The starting design was an 83-residue minibinder that laid its first helix and the edge of a strand against its target, an Agenet domain-containing protein from Pentapetalae. All structures and binding changes here came from computer predictions of each variant's interface, not from measurements.

Target sequence: MMTPLSSKPKNFKVPLISSTSPKRLTPLMAFNAGDFVEVCSKEEGFLGSYYEATVVAKITRNNQYVVEYKTLVEDDLSVPLREVVAADEVRPPPPHEQPPMRFFCGDRVDAFDNDGWWVGTVCGMNLDEEKYYVYFELFMVGITYHSSKLRVHQDWNKGKWSTSSRY

Starting binder: RRLLYKNQFAVMYFVIKRVQEKYPDAKLSSFLVEDTKTYYIEIKMADDNALDVLKELVKEFPNVSVSKYGGIYYIRIKPVKKQ

In silico complex, binder last:
Amino acid sequence: MMTPLSSKPKNFKVPLISSTSPKRLTPLMAFNAGDFVEVCSKEEGFLGSYYEATVVAKITRNNQYVVEYKTLVEDDLSVPLREVVAADEVRPPPPHEQPPMRFFCGDRVDAFDNDGWWVGTVCGMNLDEEKYYVYFELFMVGITYHSSKLRVHQDWNKGKWSTSSRY
Amino acid sequence: RRLLYKNQFAVMYFVIKRVQEKYPDAKLSSFLVEDTKTYYIEIKMADDNALDVLKELVKEFPNVSVSKYGGIYYIRIKPVKKQ
């Protein structure tokens, strides 16, 4: 199915876009050197985190990218960290949408902490101070953040962005 | 990969996961002491297996404490590993 239509339906149809390139342009290796990306490592300690990076190189035969992190540095602290990551550990930056006026309990958010974005769930709020209590299930800790450290959590699956709320 | 030992969230995950897998009856919690900005993991165990957990943790973490109240061991660590 093309996109499901659930908004204000009118009697019109969305035209299909014509085909373009050969099948060699698979989505697995869509990023090129210089592209801004986020690394969502499958390493257990980093599940639920997203670290901003730039693609340095594509290693097509191994389905890997070399990335350079924005915030992380090498152990000697002299240069940004570079890492070889699997292609499926890389996603585009999420859409820059205006944040909601407020978050609600049950909302999935990313909190900026430890130089990256970490997924958690809003479990409380102090609206006078624009602060939210975010619970991180994987480390069993709740931390209060000002709204400026939060973004709506978005999932990237096979070329599609989606949001989900937990109720 | 090279971020693990510097990243307290990642260290907290591994400690919690390892204890839960080996000792499913252990009660775990984590908390932040905001005055000192210090994270702690607390492990509560009612049995003598707590001494085995303590022995393993002191090998990896410099800040491990233990107390016992009413037959329950309370092991508390800061998630900052030894280099």
């Amino acid at each position: 199915m093309m996109t499901p239509l659930s908004s204000k339906p009118k009697n019109f149809k969305v035209p299909l876009i014509s085909s373009t390139s050969p099948k060699r342009l698979t989505p697995l290796m869509a990023f090129n050197a210089g592209d801004f990306v986020e690394v969502c490592s499958k390493e257990e300690g980093f599940l639920g985190s997203y670290y901003e990076a730039t693609v340095v190189a594509k290693i097509t035969r191994n389905n890997q990218y070399v990335v350079e992190y924005k915030t992380l540095v090498e152990d000697d602290l002299s240069v940004p960290l570079r890492e070889v990551v699997a292609a499926d550990e890389v996603r585009p930056p999420p859409p820059h949408e205006q944040p909601p006026m407020r978050f609600f309990c049950g909302d999935r958010v990313d909190a900026f902490d430890n130089d990256g974005w970490w997924v958690g769930t809003v479990c409380g709020m102090n609206l006078d101070e624009e602060k939210y209590y975010v619970y991180f299930e994987l480390f069993m800790v709740g931390i209060t953040y000002h709204s400026s450290k939060l973004r709506v959590h978005q999932d990237w699956n096979k070329g599609k962005w989606s949001t989900s709320s937990r109720y | 990969r090279r971020l693990l030992y510097k990243n307290q969230f990642a260290v907290m995950y591994f400690v919690i996961k390892r204890v839960q897998e080996k000792y499913p009856d252990a009660k775990l919690s984590s908390f932040l002491v905001e005055d000192t900005k210090t994270y702690y993991i607390e492990i509560k165990m009612a049995d003598d297996n707590a001494l085995d957990v303590l022995k393993e943790l002191v090998k990896e973490f410099p800040n491990v404490s233990v107390s016992k109240y009413g037959g329950i061991y309370y092991i508390r660590i800061k998630p900052v590993k030894k280099q």

From the binder's helix, F9, M12 and I16 surrounded target F139, while A10, Y13 and F14 covered the target's E44–F46 loop. Binder S30 paired backbones with target M140, and binder N7, in the N-terminal loop, hydrogen-bonded to target Y51.

Round 1 combined R1E, L3K and Q8M and was predicted to bind more weakly than the start. Binder position 1 lost its salt bridge to target E83, although K3 formed one instead and M8 made a backbone hydrogen bond to target N114. Placing a glutamate near another acid may have outweighed the gains.

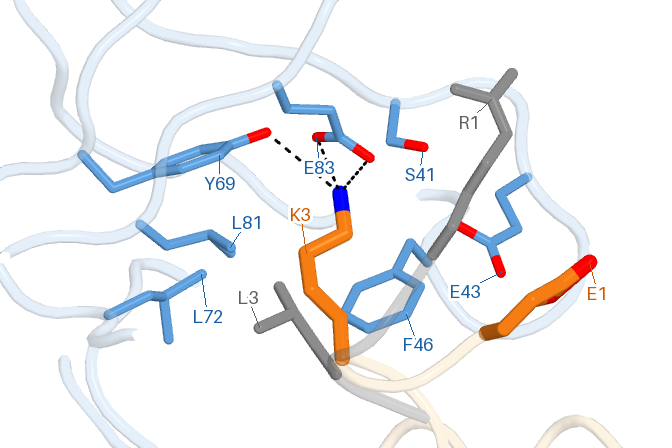
L3K and R1E near target F46, L72, L81 and E83, with old side chains gray, new ones orange and target residues blue. Throughout, dashed lines are the polar contacts of just the one model drawn; the discussion ignores those that don't recur across predictions.

In round 2, F31L on the first strand also weakened predicted binding. The phenylalanine had only grazed target V141, leucine made no lasting contact, and binder F14 slipped off target G45. The ring may have helped position the helix indirectly.

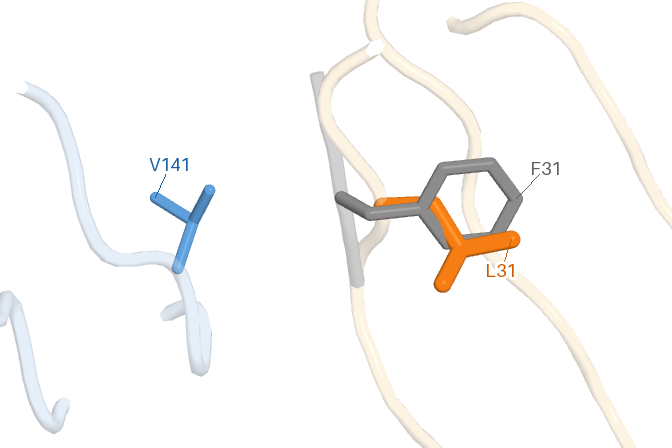
F31L beside target V141.

With K6R, N7R and A10P, round 3 was predicted to bind far more weakly. No reliable pose emerged, so only the old contacts offered clues. Binder K6 had been free, but N7 had bonded to target Y51 and A10 had rested on target G45 and F46. Arginine may have been too long at position 7, and proline probably disturbed the helix.

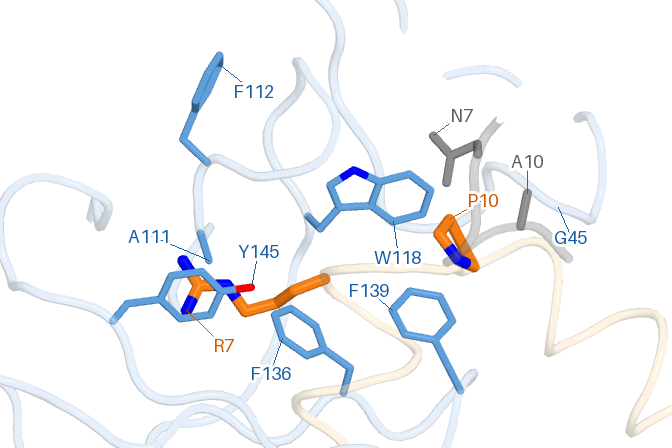
N7R and A10P overlaid on the earlier pose, near target G45, W118 and F139.

Round 4 tried Y5N, F9V and A10H, and predicted binding fell sharply, again without a dependable pose. Binder Y5 had hydrogen-bonded to target D75, and F9 had nestled among target D113, W118, F139 and I143. Valine plausibly underfilled that pocket, while histidine may have crowded the alanine's site.

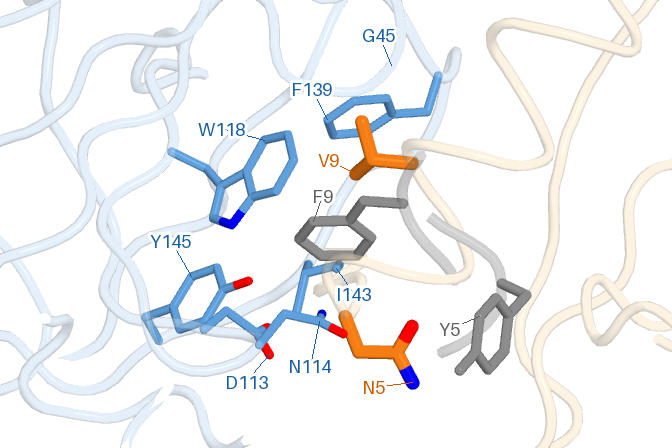
F9V and Y5N overlaid on the earlier pose, near target D113, W118, F139 and I143.

A10Y, M12W and I16W made up round 5, which was predicted to bind much more weakly and could not be placed with confidence. The original helix residues had lain against target G45, F46 and F139–V141, where there was probably too little room for three large rings.

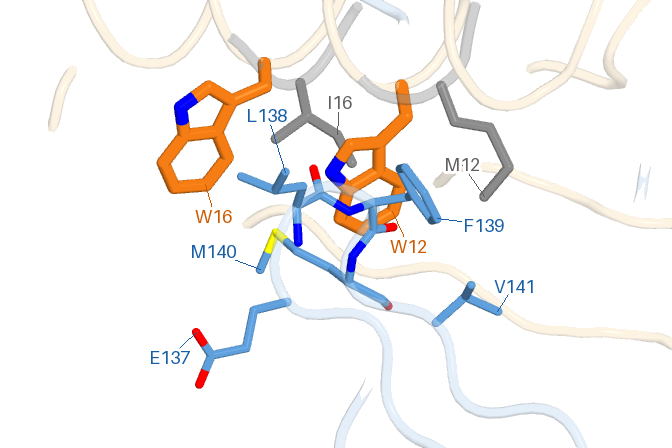
I16W and M12W overlaid on the earlier pose, near target F139, M140 and V141.

Round 6, L28Q on the first strand, was predicted to bind more tightly and replaced the start as the current lead. Both side chains merely brushed target M140. Binder Y13 gained packing against target F139, but the contacts at position 28 did not explain the improvement.

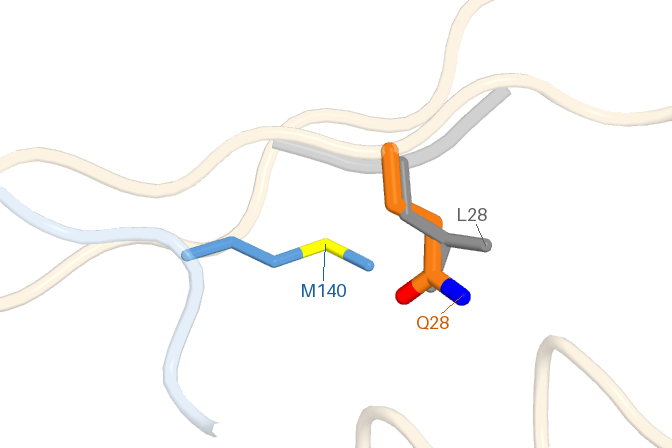
L28Q beside target M140.

Round 7 added L3N, E42K and K44E, giving far tighter predicted binding, and all three were carried forward. Binder position 3 exchanged packing against target L81 for a hydrogen bond to target D75, a natural partner for an amide. Elsewhere, binder Q28 settled onto target M140 and binder K37 formed a salt bridge with target D113. Positions 42 and 44, on the second strand, made no stable target contact before or after, and no mutation could be credited alone.

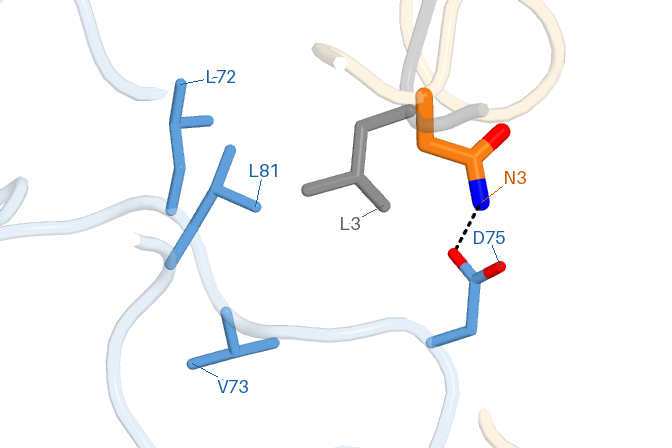
L3N near target L72, V73, D75 and L81.

For round 8, R2M, N7Y and F31Y were predicted to bind far more weakly than the current lead. Methionine kept R2's packing against target F46 and L72 but lost its polar links to target Y69 and E83. Binder Y7 lay against target L72, N114 and D115, giving up target F46 and the hydrogen bond to Y51. Position 31 still skimmed target V141, so the loop mutations seemed the likelier cause.

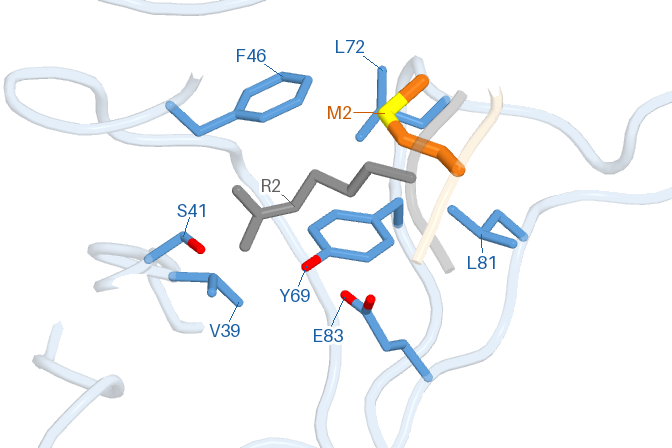
R2M among target F46, Y69, L72 and E83.

Round 9 brought K17E, E34Q and K37R, and predicted binding weakened. Binder R37 preserved the salt bridge to target D113, and position 34 lost only a glancing contact with target T144. Reversing the charge at helix position 17 broke the bridge to target E44. Binder R18 took it over, but Y13, F14 and I16 each lost a packing contact, suggesting a shifted helix.

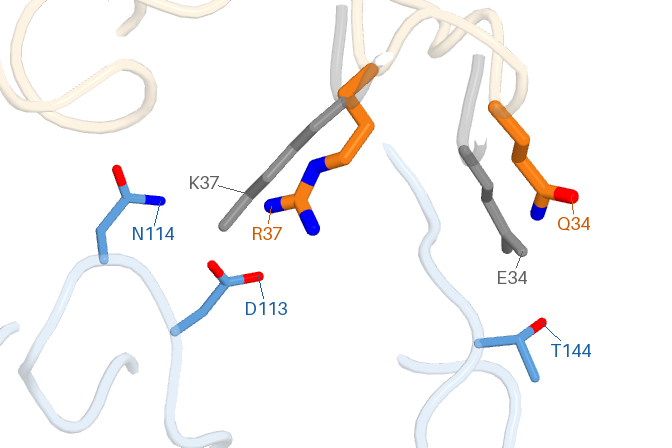
K37R and E34Q near target D113, N114 and T144.

R1M, in round 10, left predicted binding essentially unchanged and was not kept. Both side chains only brushed target L81 and E83, with methionine also grazing R82, so the charge seemed to matter little in this lead.

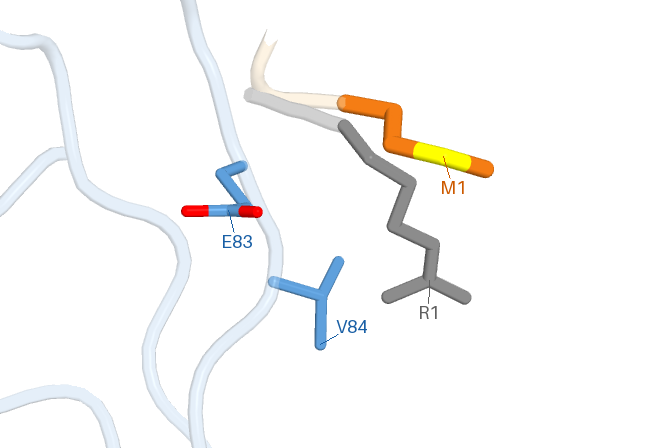
R1M beside target E83 and V84.

Round 11 tested R2P, L4P and M12L and was predicted to bind about as tightly as the current lead, which stayed. Binder P4 loosened against target F46, and L12 held target F139 but not V141. P2 retained packing against target F46 and L72 without arginine's polar links, while binder R1 gained a backbone hydrogen bond to target E83. Tolerating that loss at position 2 pointed toward N7Y as round 8's main problem, without proving it.

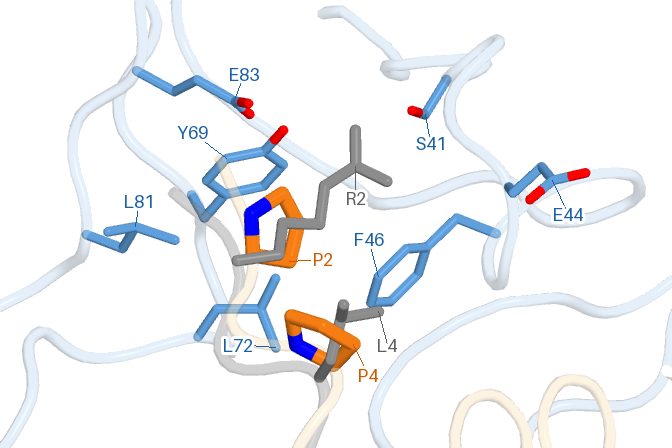
R2P and L4P near target F46, Y69, L72 and E83.

In round 12, L4P, K22R and Q28I tightened predicted binding and became part of the current lead. Binder positions 4 and 28 still rested on target F46 and M140 respectively, helix position 22 stayed out of contact, and A10 lost its packing with target F46. Proline may have steadied the loop, and branched isoleucine suits a strand, but the contacts showed no clear cause.

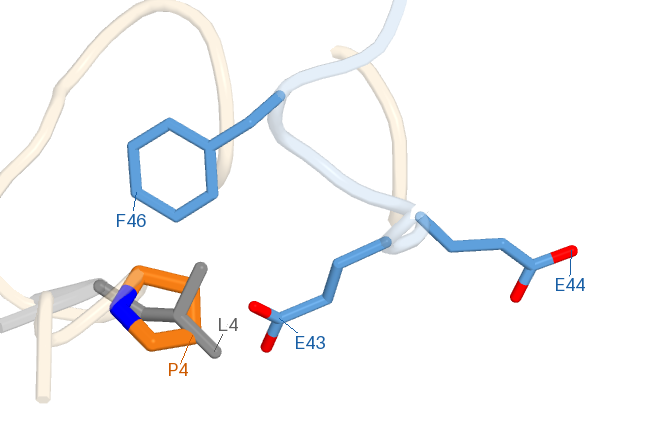
L4P beside target E43, E44 and F46.

F9K, Y13L and K17H followed in round 13, with much weaker predicted binding and no trustworthy pose. Binder F9 had filled the pocket by target W118 and F139, Y13 had hydrogen-bonded to target E44, and K17 had paired with the same acid. Burying lysine in a largely hydrophobic pocket was probably costly, and both polar links were put at risk too.

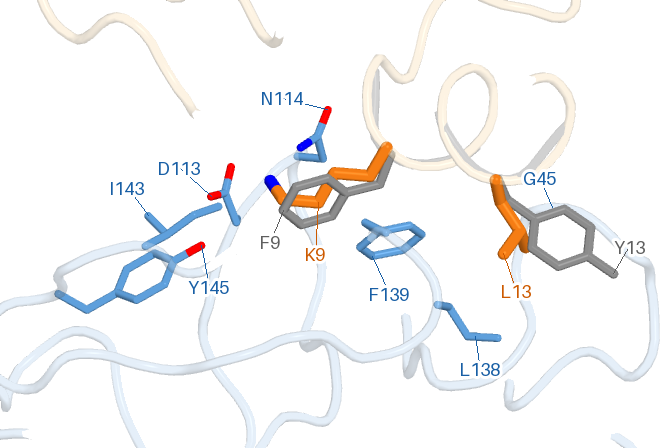
F9K and Y13L overlaid on the earlier pose, near target D113, L138, F139 and I143.

Round 14, with R1G, K37D and V53T, made no appreciable difference to predicted binding and was set aside. Position 1 remained marginal, and position 53 on the second helix stayed clear of the target. Position 37 lost its salt bridge to target D113 and binder L32 left target I143, suggesting that both contacts were dispensable.

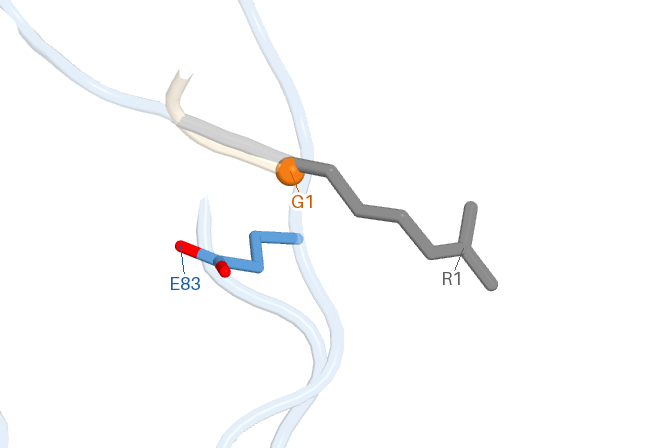
R1G beside target E83.

The round 15 variant, F9M, Y13I and S30I, was predicted to bind more weakly. Methionine still occupied the F9 pocket, but I13 lacked the hydrogen bond to target E44, and I30 traded hydrogen bonds to the backbone of target F139 and M140 for packing. Binder I16 and I28 also came off target M140. New hydrogen bonds from binder Q8 and Y39 apparently did not compensate.

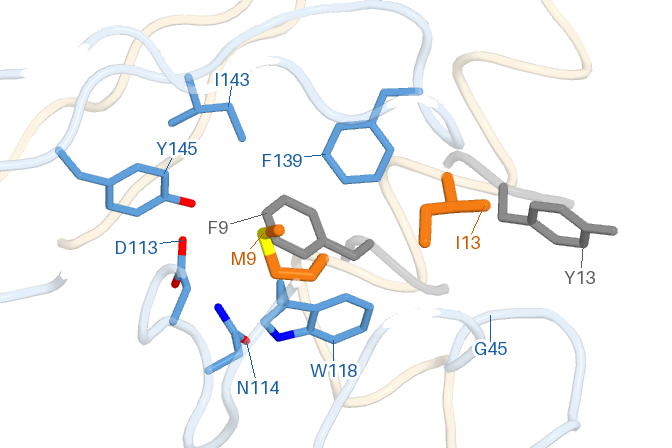
F9M and Y13I near target G45, W118, F139 and I143.

Round 16 introduced P4I, R22K and K81P, and predicted binding held level, leaving the current lead in place. Isoleucine covered target F46 as proline had, and positions 22 and 81 stayed off the interface. Binder N3 and A10 regained contacts while R2 and K82 lost some. Neither P4 nor R22 therefore looked essential.

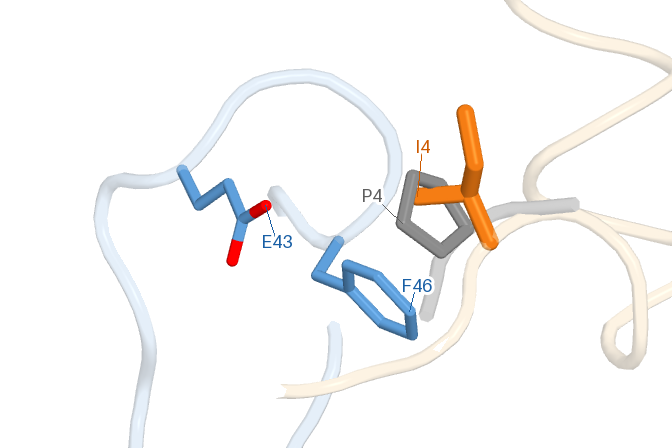
P4I beside target E43 and F46.

The best design overall came from round 12. It carried L3N, L4P, K22R, L28I, E42K and K44E relative to the start and was predicted to bind far more tightly, with a confidently modelled interface.

Final binder: RRNPYKNQFAVMYFVIKRVQERYPDAKISSFLVEDTKTYYIKIEMADDNALDVLKELVKEFPNVSVSKYGGIYYIRIKPVKKQ

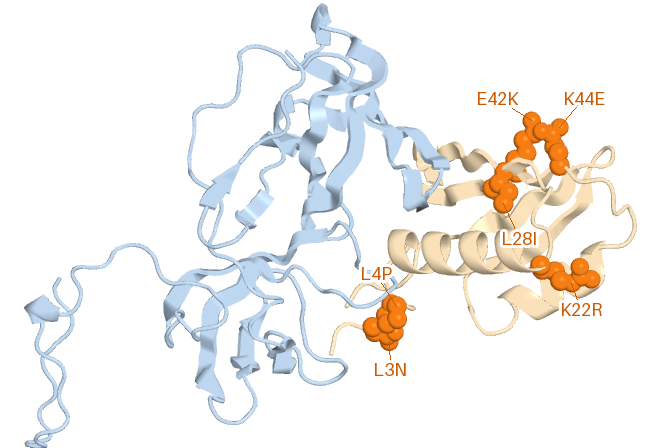
The final complex, with the target pale blue, the binder pale orange and side chains that differ from the start as orange spheres.

For this target, the predictions favored a binder helix with phenylalanine at 9 against target W118, F139 and I143, a small residue at 10 over target G45, and medium hydrophobic side chains at 12 and 16. Around that core, they favored binder N7 bonding to target Y51, binder Y13 and K17 engaging target E44, and binder S30 pairing with the target backbone at M140. Several nonpolar side chains served at binder position 4 against target F46, and the salt bridges from positions 2 and 37 appeared optional. Most of these preferences were inferred from grouped mutations. With that caveat, the predictions argued against proline or bulk at 10, large rings at 12 and 16, long side chains at 7, a charge at 9, leucine at 31, and acids facing target E44 or E83.